# Shaping a nanobody against a DUF3263 protein

The target is a DUF3263 domain-containing protein from Actinomycetota, or possibly one domain of it: MDKSGDSDPNNPTPEHGADSGALSERELAILAFEGHWFKHAGAKEQAIRTELGLSAARYYQVLGAIIDRPAALAHDPMLVKRLLRMREARAHARARRSLGGQSTL

The starting binder is a nanobody: EVQLVESGGGVVQPGGSLRLSCAASGFTVSSKPMYWYRQAAGIERELIATIRTDGGTSYVDSVKGRFTISRDNSENTMYLQMNSLRAEDTGLYYCARFAPGGNLDLYWGQGTLVTVSS

Computed backbone of the complex, before any changes:
Amino acid sequence: MDKSGDSDPNNPTPEHGADSGALSERELAILAFEGHWFKHAGAKEQAIRTELGLSAARYYQVLGAIIDRPAALAHDPMLVKRLLRMREARAHARARRSLGGQSTL
Amino acid sequence: EVQLVESGGGVVQPGGSLRLSCAASGFTVSSKPMYWYRQAAGIERELIATIRTDGGTSYVDSVKGRFTISRDNSENTMYLQMNSLRAEDTGLYYCARFAPGGNLDLYWGQGTLVTVSS
Repeated sequence: MDKSGDSDPNNPTPEHGADSGALSERELAILAFEGHWFKHAGAKEQAIRTELGLSAARYYQVLGAIIDRPAALAHDPMLVKRLLRMREARAHARARRSLGGQSTL
Repeated sequence: EVQLVESGGGVVQPGGSLRLSCAASGFTVSSKPMYWYRQAAGIERELIATIRTDGGTSYVDSVKGRFTISRDNSENTMYLQMNSLRAEDTGLYYCARFAPGGNLDLYWGQGTLVTVSS
């Protein structure tokens, strides 16, 4: 079922990517940027600023939304699976620190 | 002002080769990540190849081993060498880069048509 002209949601994510299902041109380019830089963390934030004109925080916000889309996984499964695992690990660590992790000892 | 002009498209038989060019002005091709996209009739554009500022490249699976992205800084031009062309490679080919200003818009060329006759 295609996304058919609507009330202008400013690209909110429907429940499971019903909006065309395909990555936009800029989303594809962002994944390609990440594909190079994910192993070069020391230089990555400078490259984000100089090559994309974004703050690191905005970049990761954009990247996070992209990797949730099934089309991103189909496009670059190894990169996206790694990024999803890293996000899951960070969320797990935050939950342990802020809630129950401290009290278990 | 940034401009991108693609050329080199044409009609070719299956198994044939073409080299596309993306002539850039207003910036140095090695200073930004650069991209090739293609669009078949009735389909959204797909990214097919990337060359990064450090020269590293990546490709979608459907073109790996057949297409090679490269650049020549003295000509300020990016290239796409396409070998072993198939009917499904028919489409309009675009080069692109991110626009400045941090809004993630893309600058595009006008596209060059590749037709692989079956």

The site is largely helical, spanning target residues from A22 to W37 and T50 to L54, plus V62. It mixes hydrophobic side chains, such as I30 and L52, with polar ones, such as E25, R26, H36 and E51. Numbering is sequential along each chain and follows no antibody scheme. All structures and effects on binding come from computation, not measurement.

## L104E

What happens when a CDR3 leucine becomes a charged glutamate? The L104E mutant is predicted to bind more weakly than the starting design. Neither settles into a reliable position on the target, so contacts cannot explain the difference. The starting design remains the current lead.

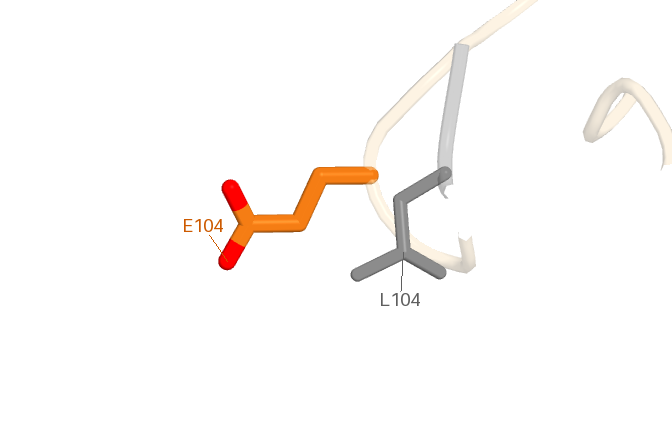
L104E, with the old side chain in gray and the new in orange; target residues are blue in close-ups, but none is near enough to appear here. Only one of the repeated predictions is pictured each time, with dashes for its possible hydrogen bonds; some don't hold up in repeat predictions, and the text doesn't count them.

## Y35Q

Can glutamine stand in for a tyrosine in CDR1? Y35Q underperforms in silico. The mutation keeps a polar group and gives up an aromatic ring, but the placement of both designs is too uncertain to identify a lost contact.

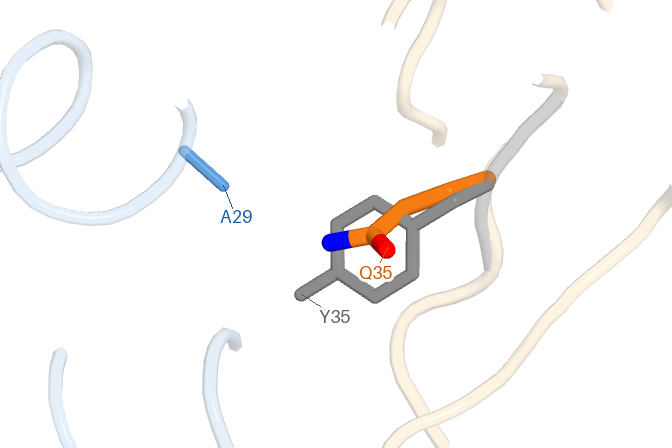
Y35Q, shown with target residue A29.

## D54N

What comes of exchanging a CDR2 aspartate for its neutral amide? D54N is predicted to boost binding greatly, and this mutant becomes the current lead. The nanobody now has a well-defined position on the target, yet its N54 makes no consistent contact that would explain the gain. One possibility is that removing a negative charge eases the approach to a surface bearing the target's E51.

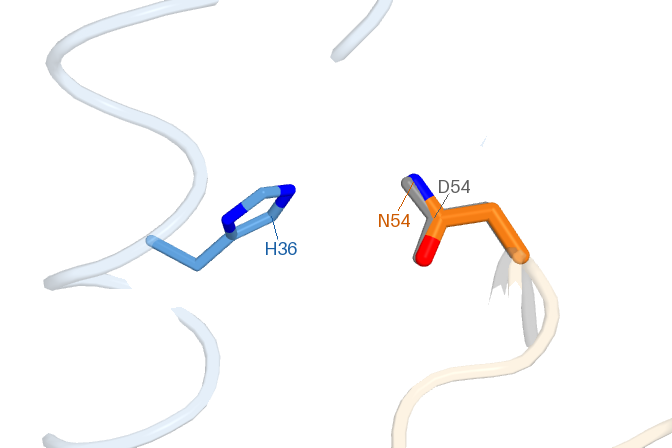
D54N, shown with target residue H36.

## L106E

How does glutamate fare in place of the leucine at 106 in CDR3? L106E is predicted to be strongly deleterious. In the current lead, L106 rests against the target's E25 and R26, whereas the mutant cannot be placed reliably. Although glutamate might pair with that arginine, the leucine probably uses the hydrocarbon stems of both residues, and a new acid could repel target E25.

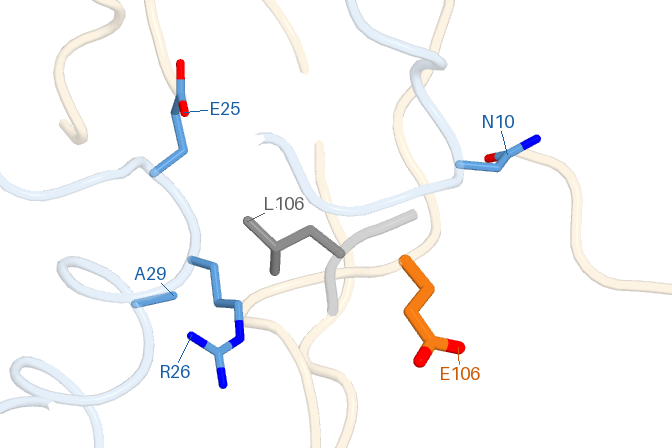
L106E, with target residues N10, E25, R26 and A29.

## T50L

Does a larger, more hydrophobic residue suit position 50 in CDR2? With T50L, the nanobody is predicted to bind much more weakly. Threonine only grazes the target's A32, while leucine packs against it. Over in CDR3, however, binder L104 loses contact with target L52, which suggests that the extra bulk disturbs the fit elsewhere.

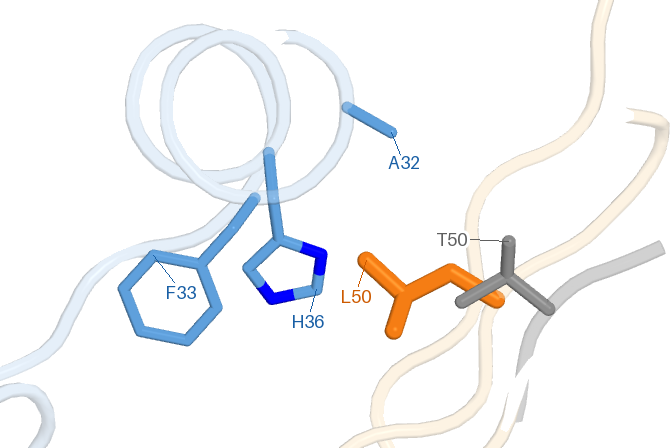
T50L, with target residues A32, F33 and H36.

## F98H

Can one ring replace another at position 98 in CDR3? F98H underperforms the current lead by a wide margin in silico. Phenylalanine lies against the target's A29, I30 and L52, and with histidine no dependable binding arrangement emerges. The smaller, more polar ring is probably a poor match for this hydrophobic patch.

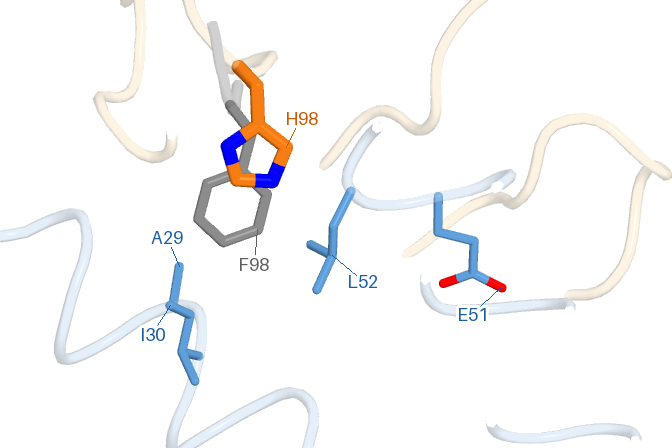
F98H, with target residues A29, I30, E51 and L52.

## R52N

What if a long, charged arginine in CDR2 shrinks to asparagine? The R52N mutant is predicted to bind more tightly and becomes the current lead, keeping D54N. Both side chains hydrogen-bond to the target's H36 and pack against it. Elsewhere, binder L104 gains contact with target V62, while binder N103 loses a backbone hydrogen bond to target R26. Asparagine may hold the histidine with less flexibility to give up, while letting CDR3 settle differently.

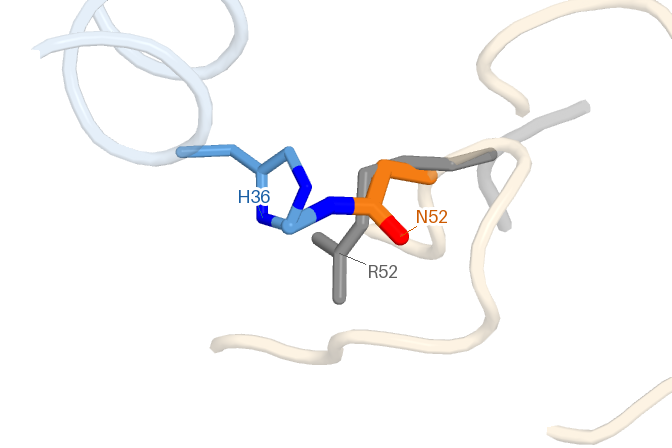
R52N, shown with target residue H36.

## N103Y

How does CDR3 respond to an aromatic ring at position 103? N103Y is predicted to diminish binding sharply. The asparagine only brushes the target's R26, yet with tyrosine the nanobody has no well-defined position. So faint a contact hardly explains the loss; the ring may crowd the interface or alter the loop's shape.

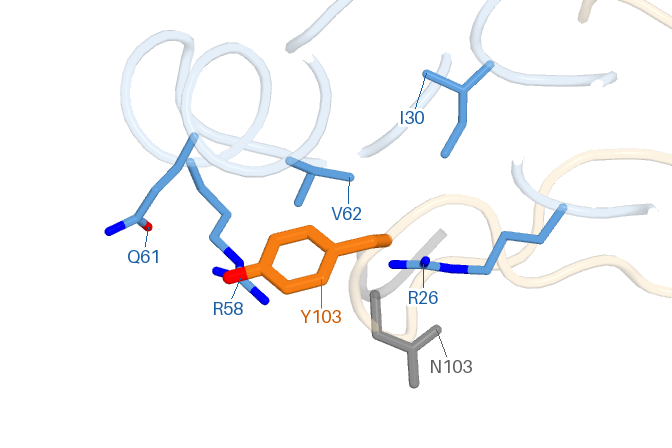
N103Y, with target residues R26, I30, R58, Q61 and V62.

## T53Y

What does tyrosine do in place of the threonine at 53 in CDR2? The T53Y mutant is predicted to bind far more weakly. Threonine both packs against the target's E51 and hydrogen-bonds to it. Tyrosine keeps the packing and reaches target W37, but drops the bond. In CDR1, binder K32 also loses its packing and hydrogen bond with target E51, and binder P33 leaves target F33. A short hydroxyl side chain seems to let both loops sit close.

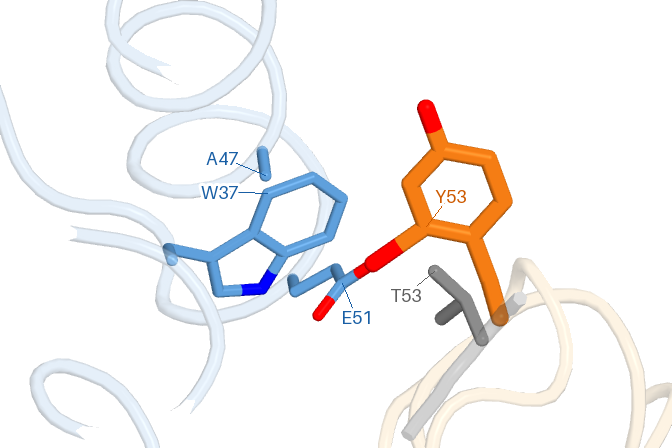
T53Y, with target residues W37, A47 and E51.

## G56I

What follows when a CDR2 glycine gains a branched side chain? G56I is predicted to be highly deleterious. Glycine just skims the target's H36, while isoleucine finds no lasting partner. The nanobody shifts on the target, and its K32 loses a hydrogen bond to the backbone of target E51. Glycine may permit a loop conformation that isoleucine cannot easily adopt.

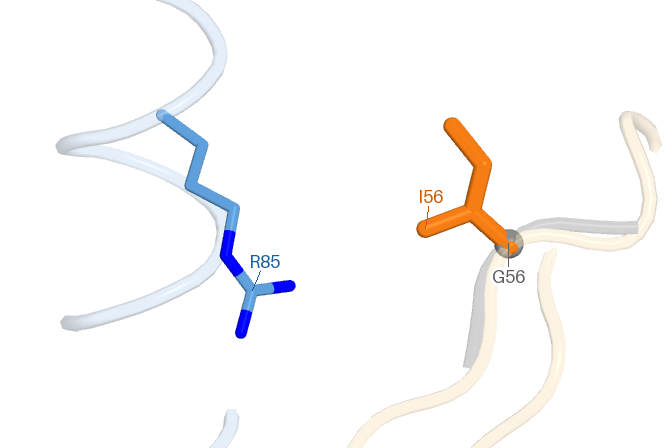
G56I, shown with target residue R85.

## L104W

Is tryptophan a match for position 104 in CDR3? In silico, L104W underperforms badly. The current lead's leucine nestles among the target's I30, L52, L54 and V62, and its backbone hydrogen-bonds to target R26. Tryptophan adds packing against target R26 and E27, but loses that bond and the contact with L52. Binder K32 also loses its bond to target E51. The large ring probably cannot sit where leucine does, hydrophobic though it is.

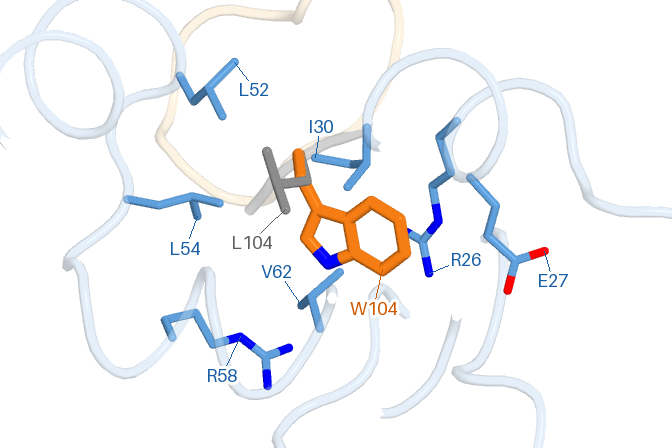
L104W, with target residues including R26, E27, I30, L52, L54 and V62.

## F98I

Will an aliphatic side chain serve in place of the CDR3 phenylalanine? F98I is predicted to diminish binding greatly. Isoleucine still touches the target's A29 and L52 but no longer reaches I30. Binder L104 and L106 lose their packing against target L52 and R26, respectively, and binder K32 loses its bond to target E51, although binder N103 regains its backbone bond to R26. Together with F98H, this suggests that the position needs both size and a nonpolar surface.

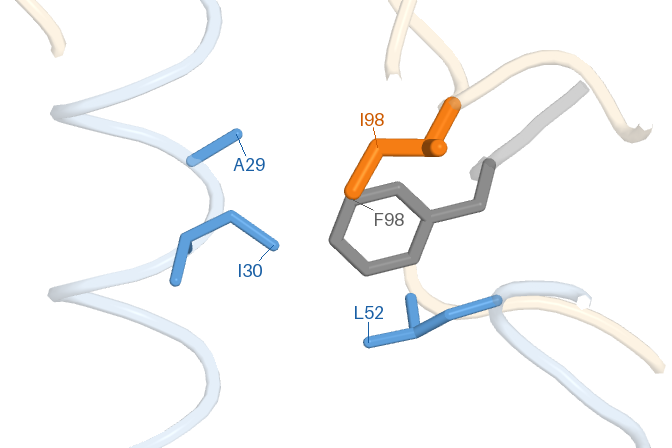
F98I, with target residues A29, I30 and L52.

## Y35T

Can threonine supply the hydroxyl at position 35 in CDR1? Much weaker binding is predicted for Y35T. In the current lead, tyrosine lies against the target's A29 and hydrogen-bonds to its backbone; the mutant has no reliable placement. Threonine is probably too short to bridge the gap. Since glutamine also underperformed in the starting design, the ring's reach and rigidity may both matter.

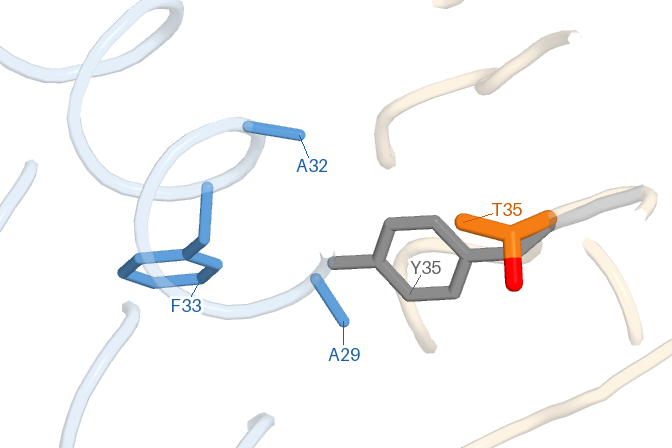
Y35T, with target residues A29, A32 and F33.

## D105V

What is the effect of trading a CDR3 aspartate for uncharged valine? D105V is predicted to be severely deleterious. Aspartate makes only glancing contact with the target's R26, yet valine leaves the nanobody's position uncertain. Direct contacts say little here. The aspartate might attract the arginine from a distance or shape the loop between binder L104 and L106.

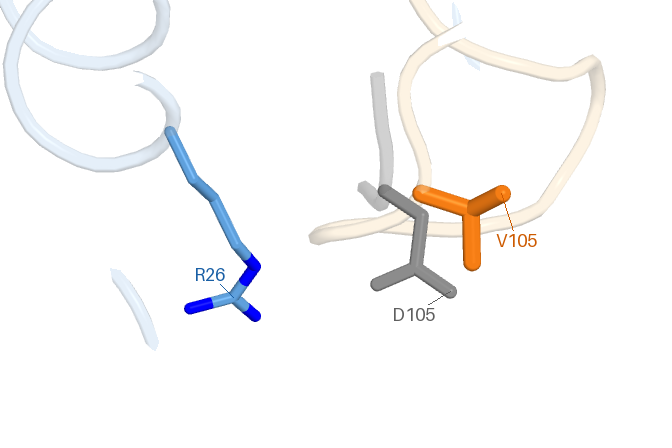
D105V, shown with target residue R26.

## L104Q

How does glutamine, similar in size to leucine, fare at position 104 in CDR3? L104Q is predicted to bind far more weakly than the current lead. Leucine's fit among the target's I30, L52, L54 and V62 gives way to a complex with no settled geometry. Burying an amide among those side chains is probably costly, and the earlier glutamate mutant is consistent with a dislike of polarity here.

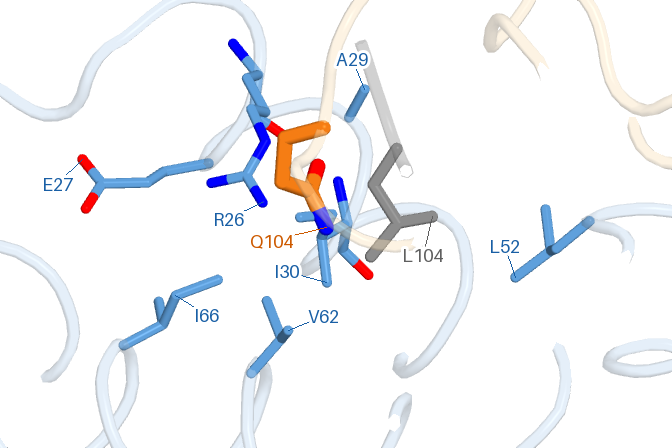
L104Q, with target residues including R26, I30, L52 and V62.

## N103S

What about a small serine at position 103 in CDR3? N103S is predicted to be roughly neutral, so the current lead is kept. Asparagine's faint contact with the target's R26 disappears, and serine forms no steady replacement. Given the tyrosine result, staying small may matter most here. Binder K32 loses its bond to the backbone of target E51 in this mutant too, so that loss alone is unlikely to explain the large drops in other mutants.

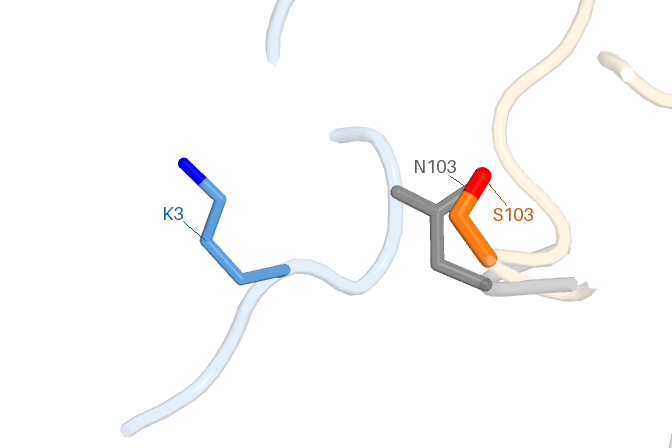
N103S, shown with target residue K3.

## The design with R52N and D54N

The best design overall carries R52N and D54N and is predicted to bind far more tightly than the starting nanobody: EVQLVESGGGVVQPGGSLRLSCAASGFTVSSKPMYWYRQAAGIERELIATINTNGGTSYVDSVKGRFTISRDNSENTMYLQMNSLRAEDTGLYYCARFAPGGNLDLYWGQGTLVTVSS

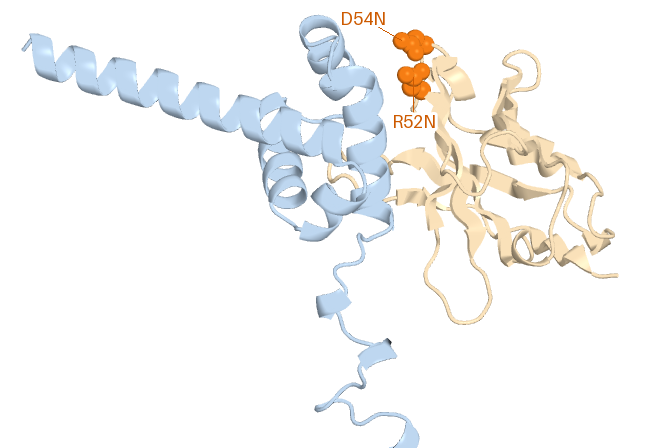
The whole final complex, with the target in pale blue, the binder in pale orange and the side chains changed by R52N and D54N as orange spheres.

## What this target wants from a binder

The predictions favor a closely fitted, hydrophobic CDR3. Binder F98 covers the target's A29, I30 and L52, binder L104 sits among the target's I30, L52, L54 and V62, and binder L106 lies along the target's E25, R26 and A29. Phenylalanine is preferred at the first position and leucine at the other two.

Around this core, the predictions favor neutral hydrogen-bonding groups of suitable length. Binder Y35 reaches the backbone of target A29, binder T53 bonds to target E51, and in the final model binder N52 and N54 both bond to target H36. The binder's K32 and P33 also meet target E51, and its framework residues Y37, R45 and W108 surround target E25, though no mutation tests these.

The predictions disfavor polar replacements at binder positions 98, 104 and 106, isoleucine at 98, a shorter side chain at 35 and valine at 105. Added bulk at 50, 53, 56, 103 or 104 also fares poorly, even where it creates a new contact.